The starting design was a nanobody against a cupin 2 conserved barrel domain-containing protein from Desulfovibrio. All structures and binding changes described here are a computational model's predictions, and none was observed experimentally.

Target sequence: MTQPNHETIINTRNVLVRVMRLGPRESSPQHFHTEITDTMVGLSGPVVVTEHAVAAITSGEQTGTPQPKEKATEVAVSLAPGERHSVPPLTSHSVSNPGDEPVEYLLIQGVGKYDFILTV

Starting nanobody: QVQLQESGGGLVQPGGSLRLSCAASGSISSIDNMGWYRQAPGKQREQVATILSDGRIIYADSVKGRFTISRDNAKNTVYLQMNSLKPEDTAVYYCNAVKYIGREDPQPSWGQGTQVTVSS

The predicted pose of the binder on its target:
């Protein structure tokens, strides 16, 4: 193995912090967590966090605010170094590297029981 | 590694029922959730149902009330009871298992799939 896809910095029962690596054009699987929030922070280059038609958007049609008629628009957030985005529980998402160079981002996972539920 | 073997697919008329089974073998002691996914021709694979190790269950809205996921821990087998089947349920159904140690990288494993066809 020439280089790990991640490096764990903090791993406690309450919080996980990892440096994540994505090669050129790579994406993580689409997934969600039932209790924890994923926070991503850009480190070396732009990474894109995409929220896919997630439970909050689809199920949020009951909030009294006008909502998209379709599954709601995908939300894509590009993170330059130092920028951050948090994905709440029950929100299907993936992290991708649209570029031709490897990139790193920081993954911070907070309080709650850890699980990993694939949506694709 | 975890190996998954699906069975129980077939041809059924609208309104009919089928029961899918997925037997897990190999390194199964740390499986954290198992579930069913489906892919219709020309469409993306989608989550159908997931059962977590603590018994929590997640269903896609399109199948809630018609499909029931269950797990026999002694046999390391999950089942999908599919009732009131509709033509739009036609797809290849895939079993999935996810295992992880602590908050390490999730390790999804997929079965080969079993065809379900609902037509007159």
């Amino acid at each position: 193995m020439t280089q790990p896809n991640h490096e764990t910095i903090i791993n406690t029962r309450n919080v996980l912090v990892r440096v994540m690596r994505l090669g050129p054009r790579e994406s993580s699987p689409q997934h969600f967590h039932t209790e924890i929030t994923d926070t991503m922070v850009g480190l070396s280059g732009p990474v894109v966090v995409t929220e896919h038609a997630v439970a909050a958007i689809t199920s949020g049609e009951q909030t009294g605010t006008p909502q998209p008629k379709e599954k709601a628009t995908e939300v894509a957030v590009s993170l330059a170094p130092g920028e951050r985005h948090s994905v709440p529980p029950l929100t299907s998402h993936s992290v991708s590297n649209p570029g031709d160079e490897p990139v790193e981002y920081l993954l911070i996972q907070g309080v709650g029981k850890y699980d990993f539920i694939l949506t694709v | 590694q975890v190996q998954l073997q699906e069975s129980g697919g077939g041809l059924v008329q609208p309104g009919g029922s089928l029961r899918l089974s997925c037997a897990a073998s190999g390194s199964i002691s740390s499986i954290d959730n198992m579930g069913w996914y489906r892919q219709a021709p020309g469409k993306q694979r989608e989550q159908v149902a997931t059962i977590l190790s603590d018994g929590r269950i997640i269903y896609a809205d399109s199948v809630k009330g018609r499909f029931t996921i269950s797990r026999d821990n002694a046999k390391n087998t999950v089942y999908l009871q599919m009732n009131s089947l509709k033509p739009e349920d036609t797809a290849v159904y895939y079993c999935n298992a996810v295992k992880y140690i602590g908050r390490e990288d999730p390790q999804p494993s997929w079965g080969q799939g079993t065809q379900v066809t609902v037509s007159s």

Residues are numbered sequentially along each chain, without an antibody numbering scheme. The nanobody lay along the target's C-terminal loop. Binder N33 and Y37 hydrogen-bonded to the backbone of target F116 and L118, respectively, and CDR2 covered target F32 and I117. CDR3 ran across target Y114 and F116 and reached L16 and R18 on a strand. Each step was compared with the parent sequence, the best design up to that point.

## Step 1: position 54

D54->Q replaced a CDR2 aspartate that formed a salt bridge with target K113. The predicted consequence for complex formation was essentially none, and the parent sequence stayed. Glutamine only grazed K113, suggesting that the charge pair had contributed little.

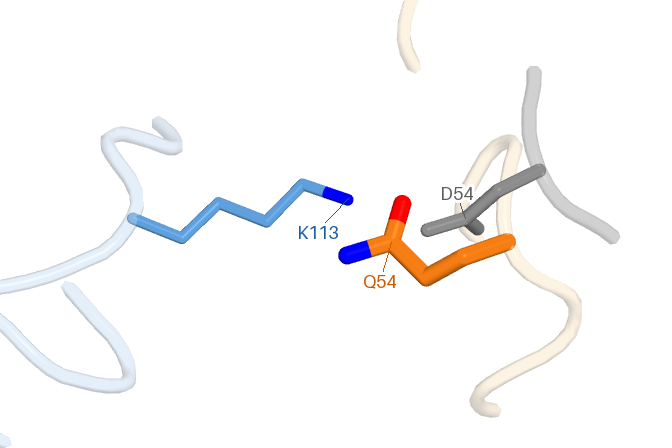
D54->Q near target K113, with the old side chain gray, the new one orange and target residues blue. Here and below, any dashes link polar atoms that lie close in one sampled model; the text counts only contacts that most of the models share.

## Step 2: positions 50 and 52

T50->Y and L52->I changed two CDR2 residues at target I117, which T50 brushed and L52 packed against. What the pair did was sharply reduce predicted binding, and it was dropped. No reliable pose emerged. A large ring or a beta-branched side chain may have fitted poorly here, but the two effects could not be separated.

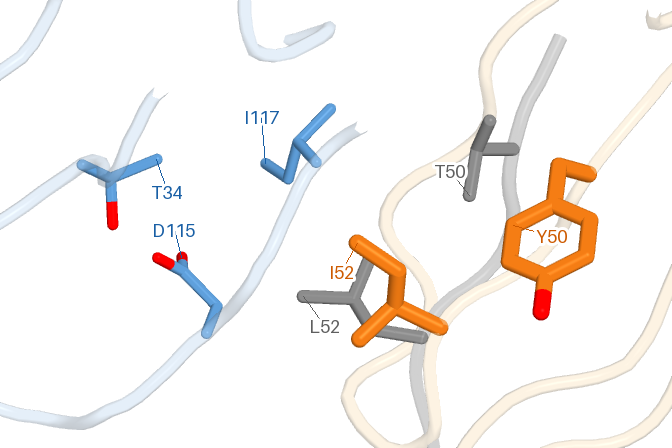
T50->Y and L52->I with target T34, D115 and I117.

## Step 3: positions 59 and 104

Y59->H changed a CDR2 residue with no persistent target contact, and E104->D shortened a CDR3 residue whose backbone hydrogen-bonded to target R18. The variant was predicted to bind more tightly and became the parent sequence. D104 kept that bond, added a backbone bond to target Y114 and packed on target L16 and Y114, while H59 merely skimmed target Q67. The shorter acid may have let CDR3 settle closer, though neither change was tested alone.

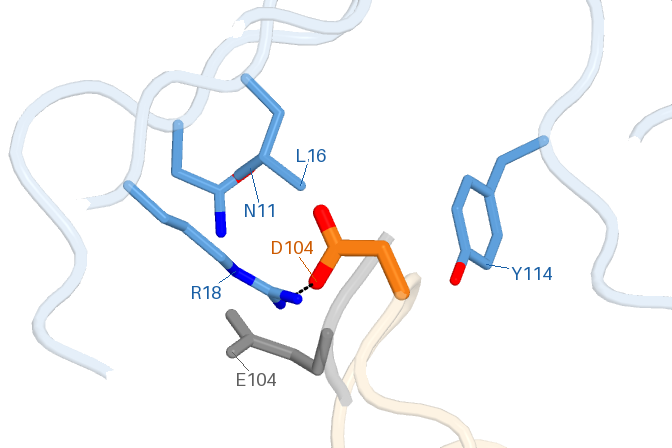
E104->D with target N11, L16, R18 and Y114, the old binder laid onto the new pose.

## Step 4: positions 57 and 100

I57->R altered a CDR2 residue that lightly touched target Q62 and T65 to Q67. Y100->P replaced a CDR3 tyrosine that packed on target Y114 and D115 and hydrogen-bonded to the F116 backbone. In terms of predicted binding, the pair was a setback and was discarded. R57 found no lasting partner, and P100 scarcely reached Y114. Losing the tyrosine's ring and hydrogen bond was a plausible cause, although arginine may have contributed.

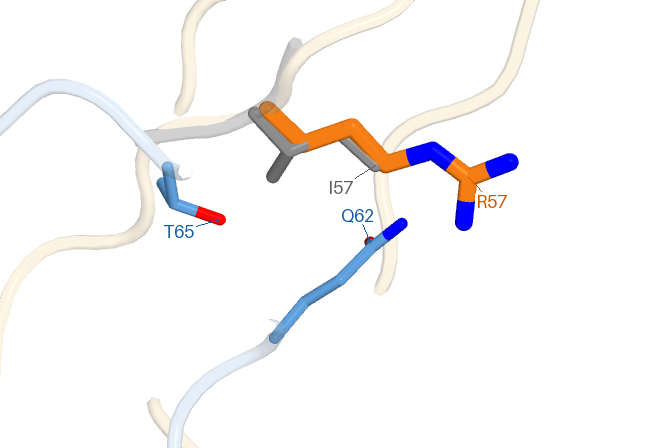
I57->R with target Q62 and T65.

## Step 5: positions 52 and 104

L52->S removed the leucine lying on target I117, and D104->I replaced the aspartate against target L16, R18 and Y114. In a word, the prediction was worse, so neither change was kept. S52 had no stable contact, while I104 packed on target N11 and L16 but lost Y114. Either lost contact could have accounted for the decline.

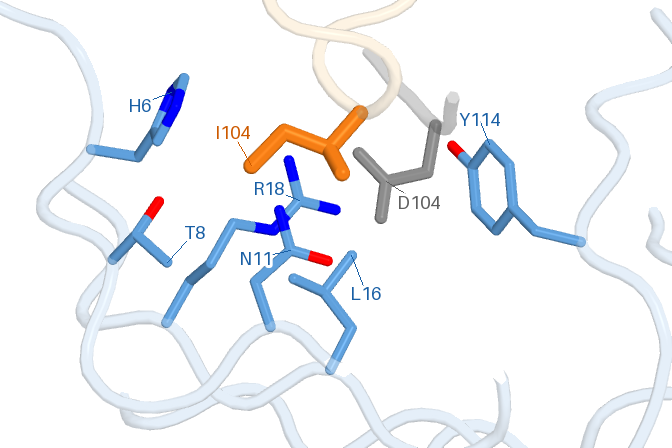
D104->I with target N11, L16, R18 and Y114.

## Step 6: position 104

D104->V changed the same aspartate, whose backbone bonded to target R18 and Y114. Complex formation was predicted to be about the same, and the aspartate stayed. Valine lost the R18 bond but preserved the Y114 bond and the packing on L16 and Y114. Compact size therefore seemed more important than charge in this parent sequence.

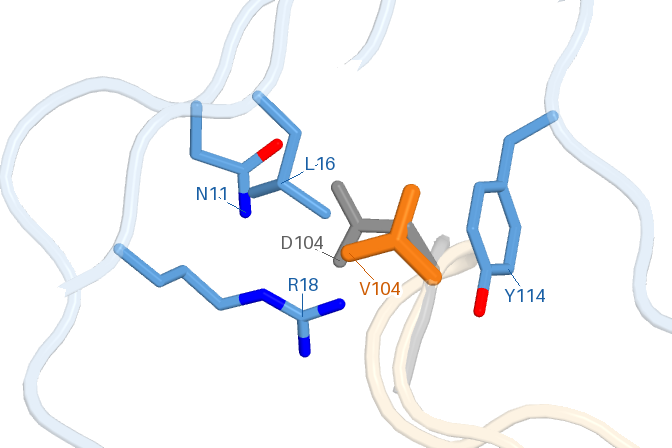
D104->V with target N11, L16, R18 and Y114.

## Step 7: positions 56 and 58

R56->S removed a CDR2 arginine that paired with target D115 and packed on target G64 and P66. I58->T changed its neighbor on target F32 and Q67. Together they greatly weakened predicted binding and were rejected. The model could not place the nanobody with confidence. Loss of the salt bridge was one possible reason, and a polar group beside F32 was another.

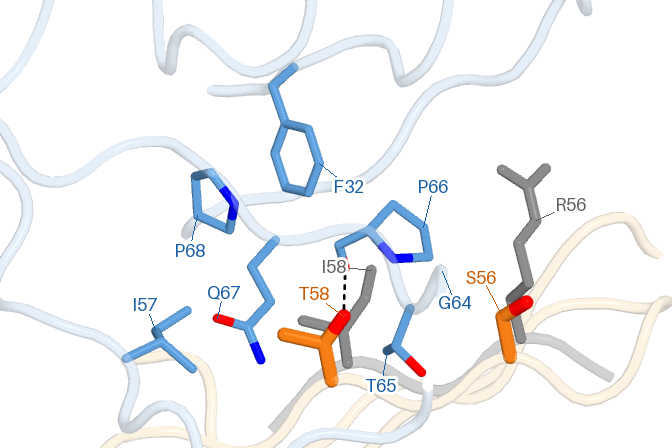
R56->S and I58->T with target F32 and G64 to P68.

## Step 8: position 106

P106->V replaced a CDR3 proline that packed on target Q3 and F116. The modelled binder was tighter, and valine was carried forward. It kept F116 and released Q3, while binder L52, R56 and I58 gained contacts with target D115, T34 and I117, respectively. Removing proline's backbone constraint may have let the nanobody seat better while retaining a nonpolar contact.

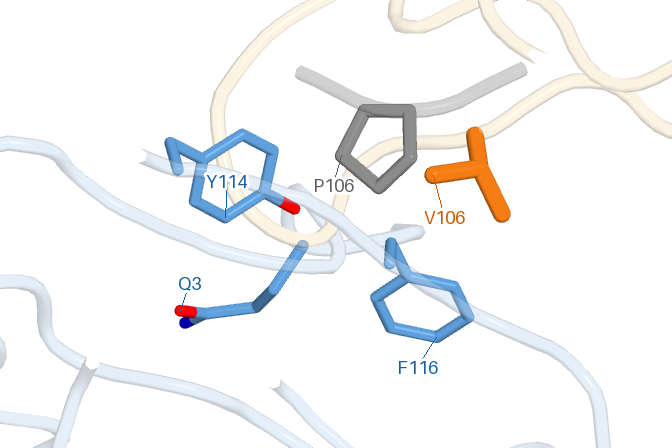
P106->V with target Q3, Y114 and F116.

## Step 9: position 30

S30->G changed a CDR1 serine that had no regular contact with the target. For predicted binding, this was a long way backward, and serine stayed. Glycine made no contact either, and contacts elsewhere were both gained and lost, offering no clear explanation. Extra loop flexibility was a possibility.

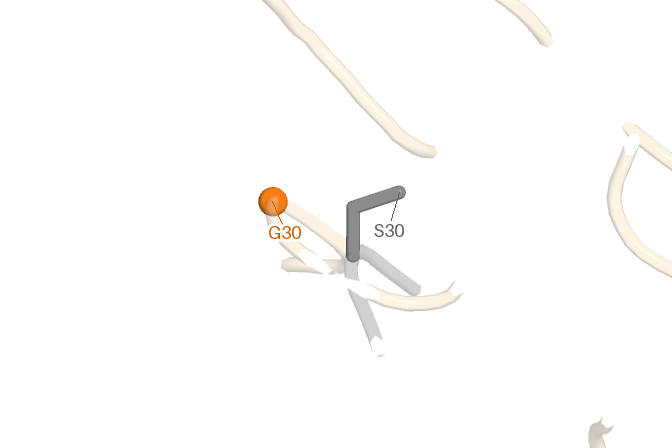
S30->G, with no target residue close enough to be drawn.

## Step 10: positions 57 and 103

I57->V shortened a binder residue that shared a backbone hydrogen bond with target G60. R103->L replaced a CDR3 arginine that packed on target L16 and Y114 and hydrogen-bonded to Q109 and, through its backbone, R18. The prediction, in short, was far worse, and the pair was set aside. The pose shifted, leaving both new residues with only glancing contacts. Leucine probably lacked the reach and polar tip for this pocket, though V57 could have shared the blame.

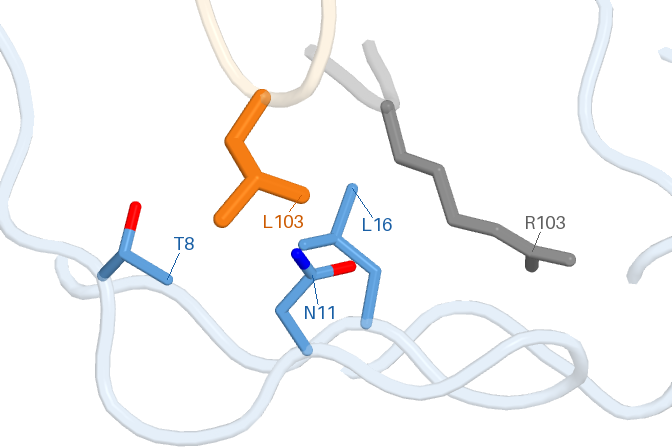
R103->L with target T8, N11 and L16, the old binder laid onto the new pose.

## Step 11: positions 58 and 59

I58->A trimmed the binder side chain on target F32 and I117. H59->Y restored the original tyrosine in place of a histidine whose backbone bonded to that of target T58. The computed effect on complex formation was a gain, making this the parent sequence. A58 still packed on F32, and Y59 lightly touched target A55 to I57. Binder Q47 now reached F32, K64 met target I57, and R56 bonded to the target Y114 backbone. Alanine may have made room for a closer fit, but its effect was not isolated.

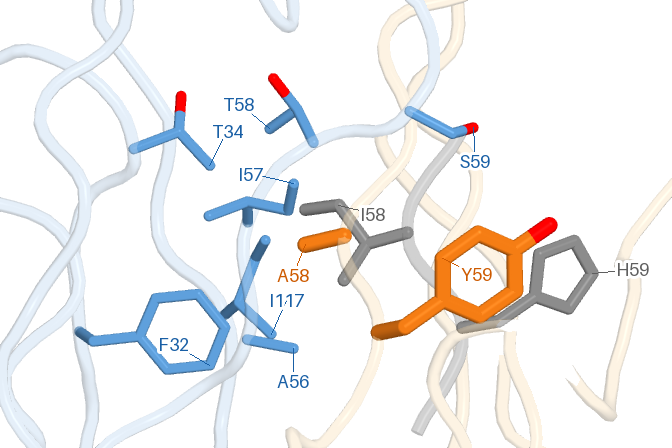
I58->A and H59->Y with target F32, A56 to S59 and I117.

## Step 12: position 104

D104->F replaced an aspartate that by now formed a salt bridge with target R18, hydrogen-bonded to Q109 and Y114 and packed on F116. This change reduced predicted binding and was not kept. In a shifted pose, the ring lay against target M20, L22, S28, P29 and F116. The new packing apparently did not compensate for the lost polar contacts and displacement.

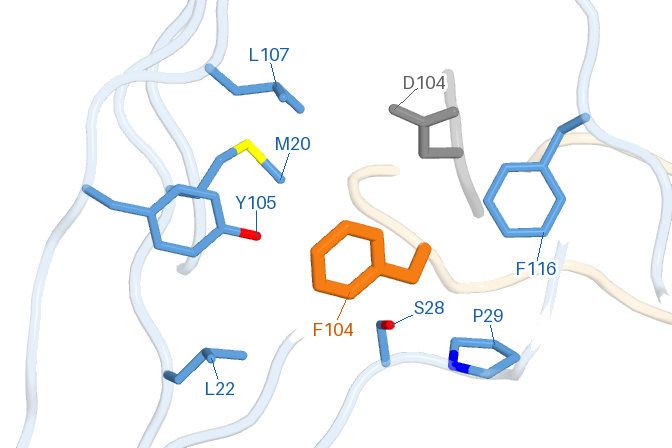
D104->F with target M20, L22, S28, P29 and F116.

## Step 13: position 103

R103->F exchanged the arginine that lay against target L16, R18 and Y114 and bonded to Q109. The variant was expected to bind far more loosely, so arginine remained. No dependable pose was found. A rigid ring presumably could not reproduce arginine's flexible packing and hydrogen bonding, which seemed worth the nearby like charge of R18.

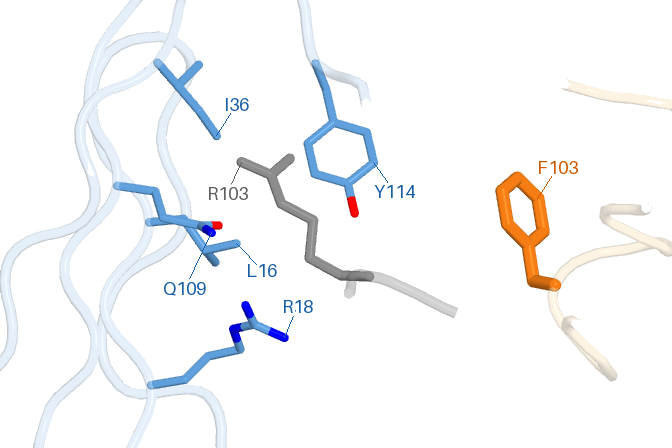
R103->F with target L16, R18, Q109 and Y114, the variant laid onto the earlier design's pose.

## Step 14: position 104

D104->Y again replaced the aspartate linking target R18, Q109 and Y114. In predicted binding, it fell well behind the parent sequence and was rejected. Tyrosine bonded to target N11 and packed on L16 and Y114, but the pose moved and binder Y100 lost its bond to target F116. As with phenylalanine, the ring appeared too large for the aspartate's place.

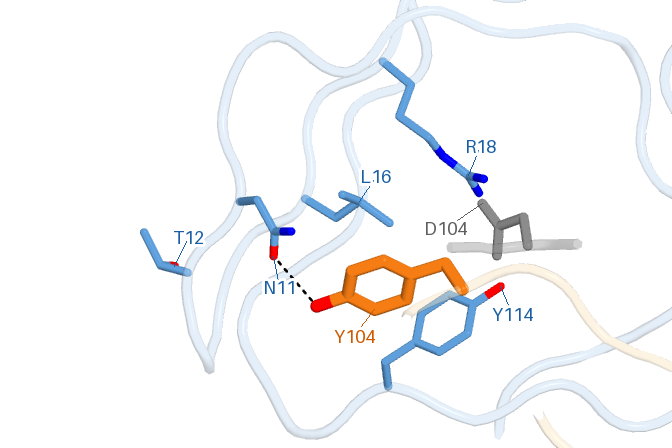
D104->Y with target N11, L16, R18 and Y114, the old binder laid onto the new pose.

## Step 15: positions 99 and 100

K99->Y changed a CDR3 lysine with no consistent target contact. Y100->F removed the hydroxyl from the tyrosine that packed on target Y114 to F116 and bonded to the F116 backbone. Summed up, the prediction was much worse, and both changes were dropped. The pose shifted, Y99 found no partner and F100 retained only Y114. The hydroxyl may have anchored the loop, though Y99 could also have disturbed it.

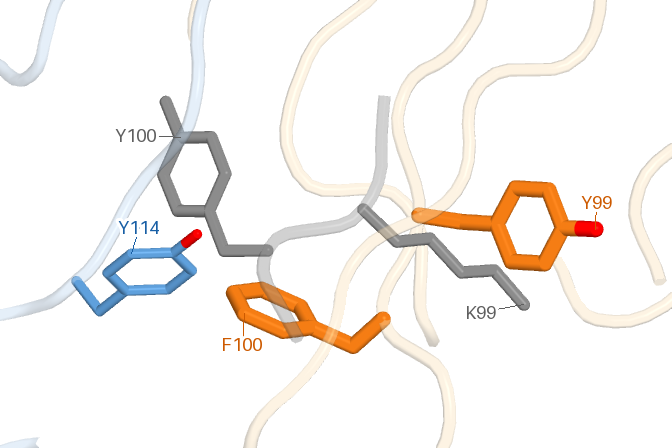
K99->Y and Y100->F with target Y114, the old binder laid onto the new pose.

## Step 16: position 52

L52->F enlarged the CDR2 leucine that packed on target D115 and I117. The predicted consequence for complex formation was a large loss, and leucine stayed. The variant had no convincing pose, suggesting too little room for a ring against the target loop.

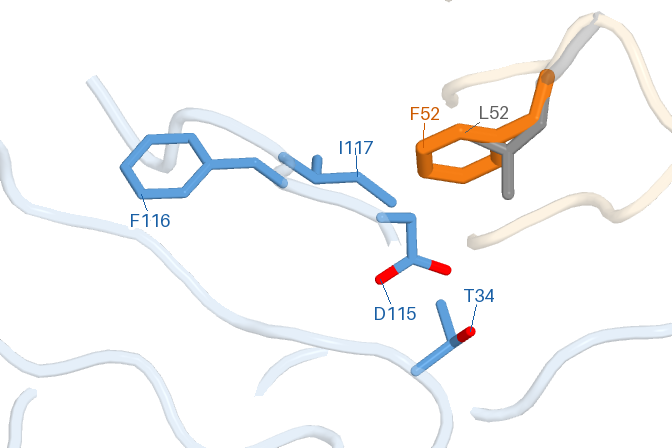
L52->F with target T34 and D115 to I117, the variant laid onto the earlier design's pose.

## The final design

The best design came from step 11 and differed from the start by I58->A, E104->D and P106->V. Its predicted binding was far better than the starting design's, and its interface was modelled with confidence.

Final sequence: QVQLQESGGGLVQPGGSLRLSCAASGSISSIDNMGWYRQAPGKQREQVATILSDGRIAYADSVKGRFTISRDNAKNTVYLQMNSLKPEDTAVYYCNAVKYIGRDDVQPSWGQGTQVTVSS

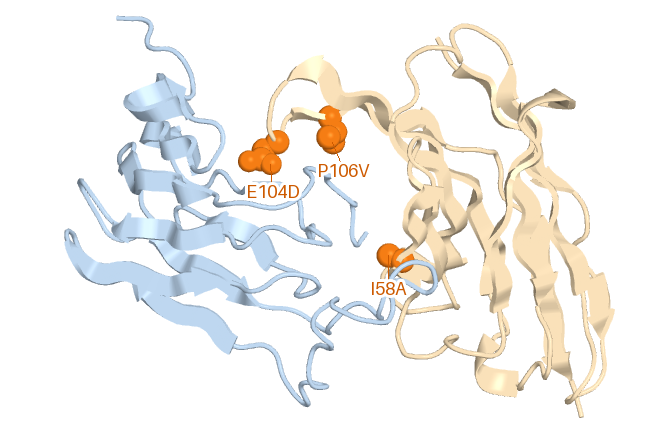
The final complex, with the target pale blue, the binder pale orange and side chains that differ from the start as orange spheres.

## What the predictions favored

The predictions favored a binder that followed target K113 to V120. Binder N33, Y37 and Y100 hydrogen-bonded to that loop's backbone, while L52, V106, P108 and W110 supplied nonpolar packing. Valine beat proline at 106, and arginine at 56 paired with target E35 and D115. Alanine sufficed at 58, beside target F32, alongside tyrosine at 59. At target L16, R18, Q109 and Y114, the preferred combination was a long arginine at 103 and a compact residue at 104, with aspartate retained and valine comparable when tested.

The clearest things to avoid were phenylalanine at binder positions 52 and 103, aromatic rings at 104 and glycine at 30. Replacing R56 or Y100 also looked risky, although that evidence came only from paired changes.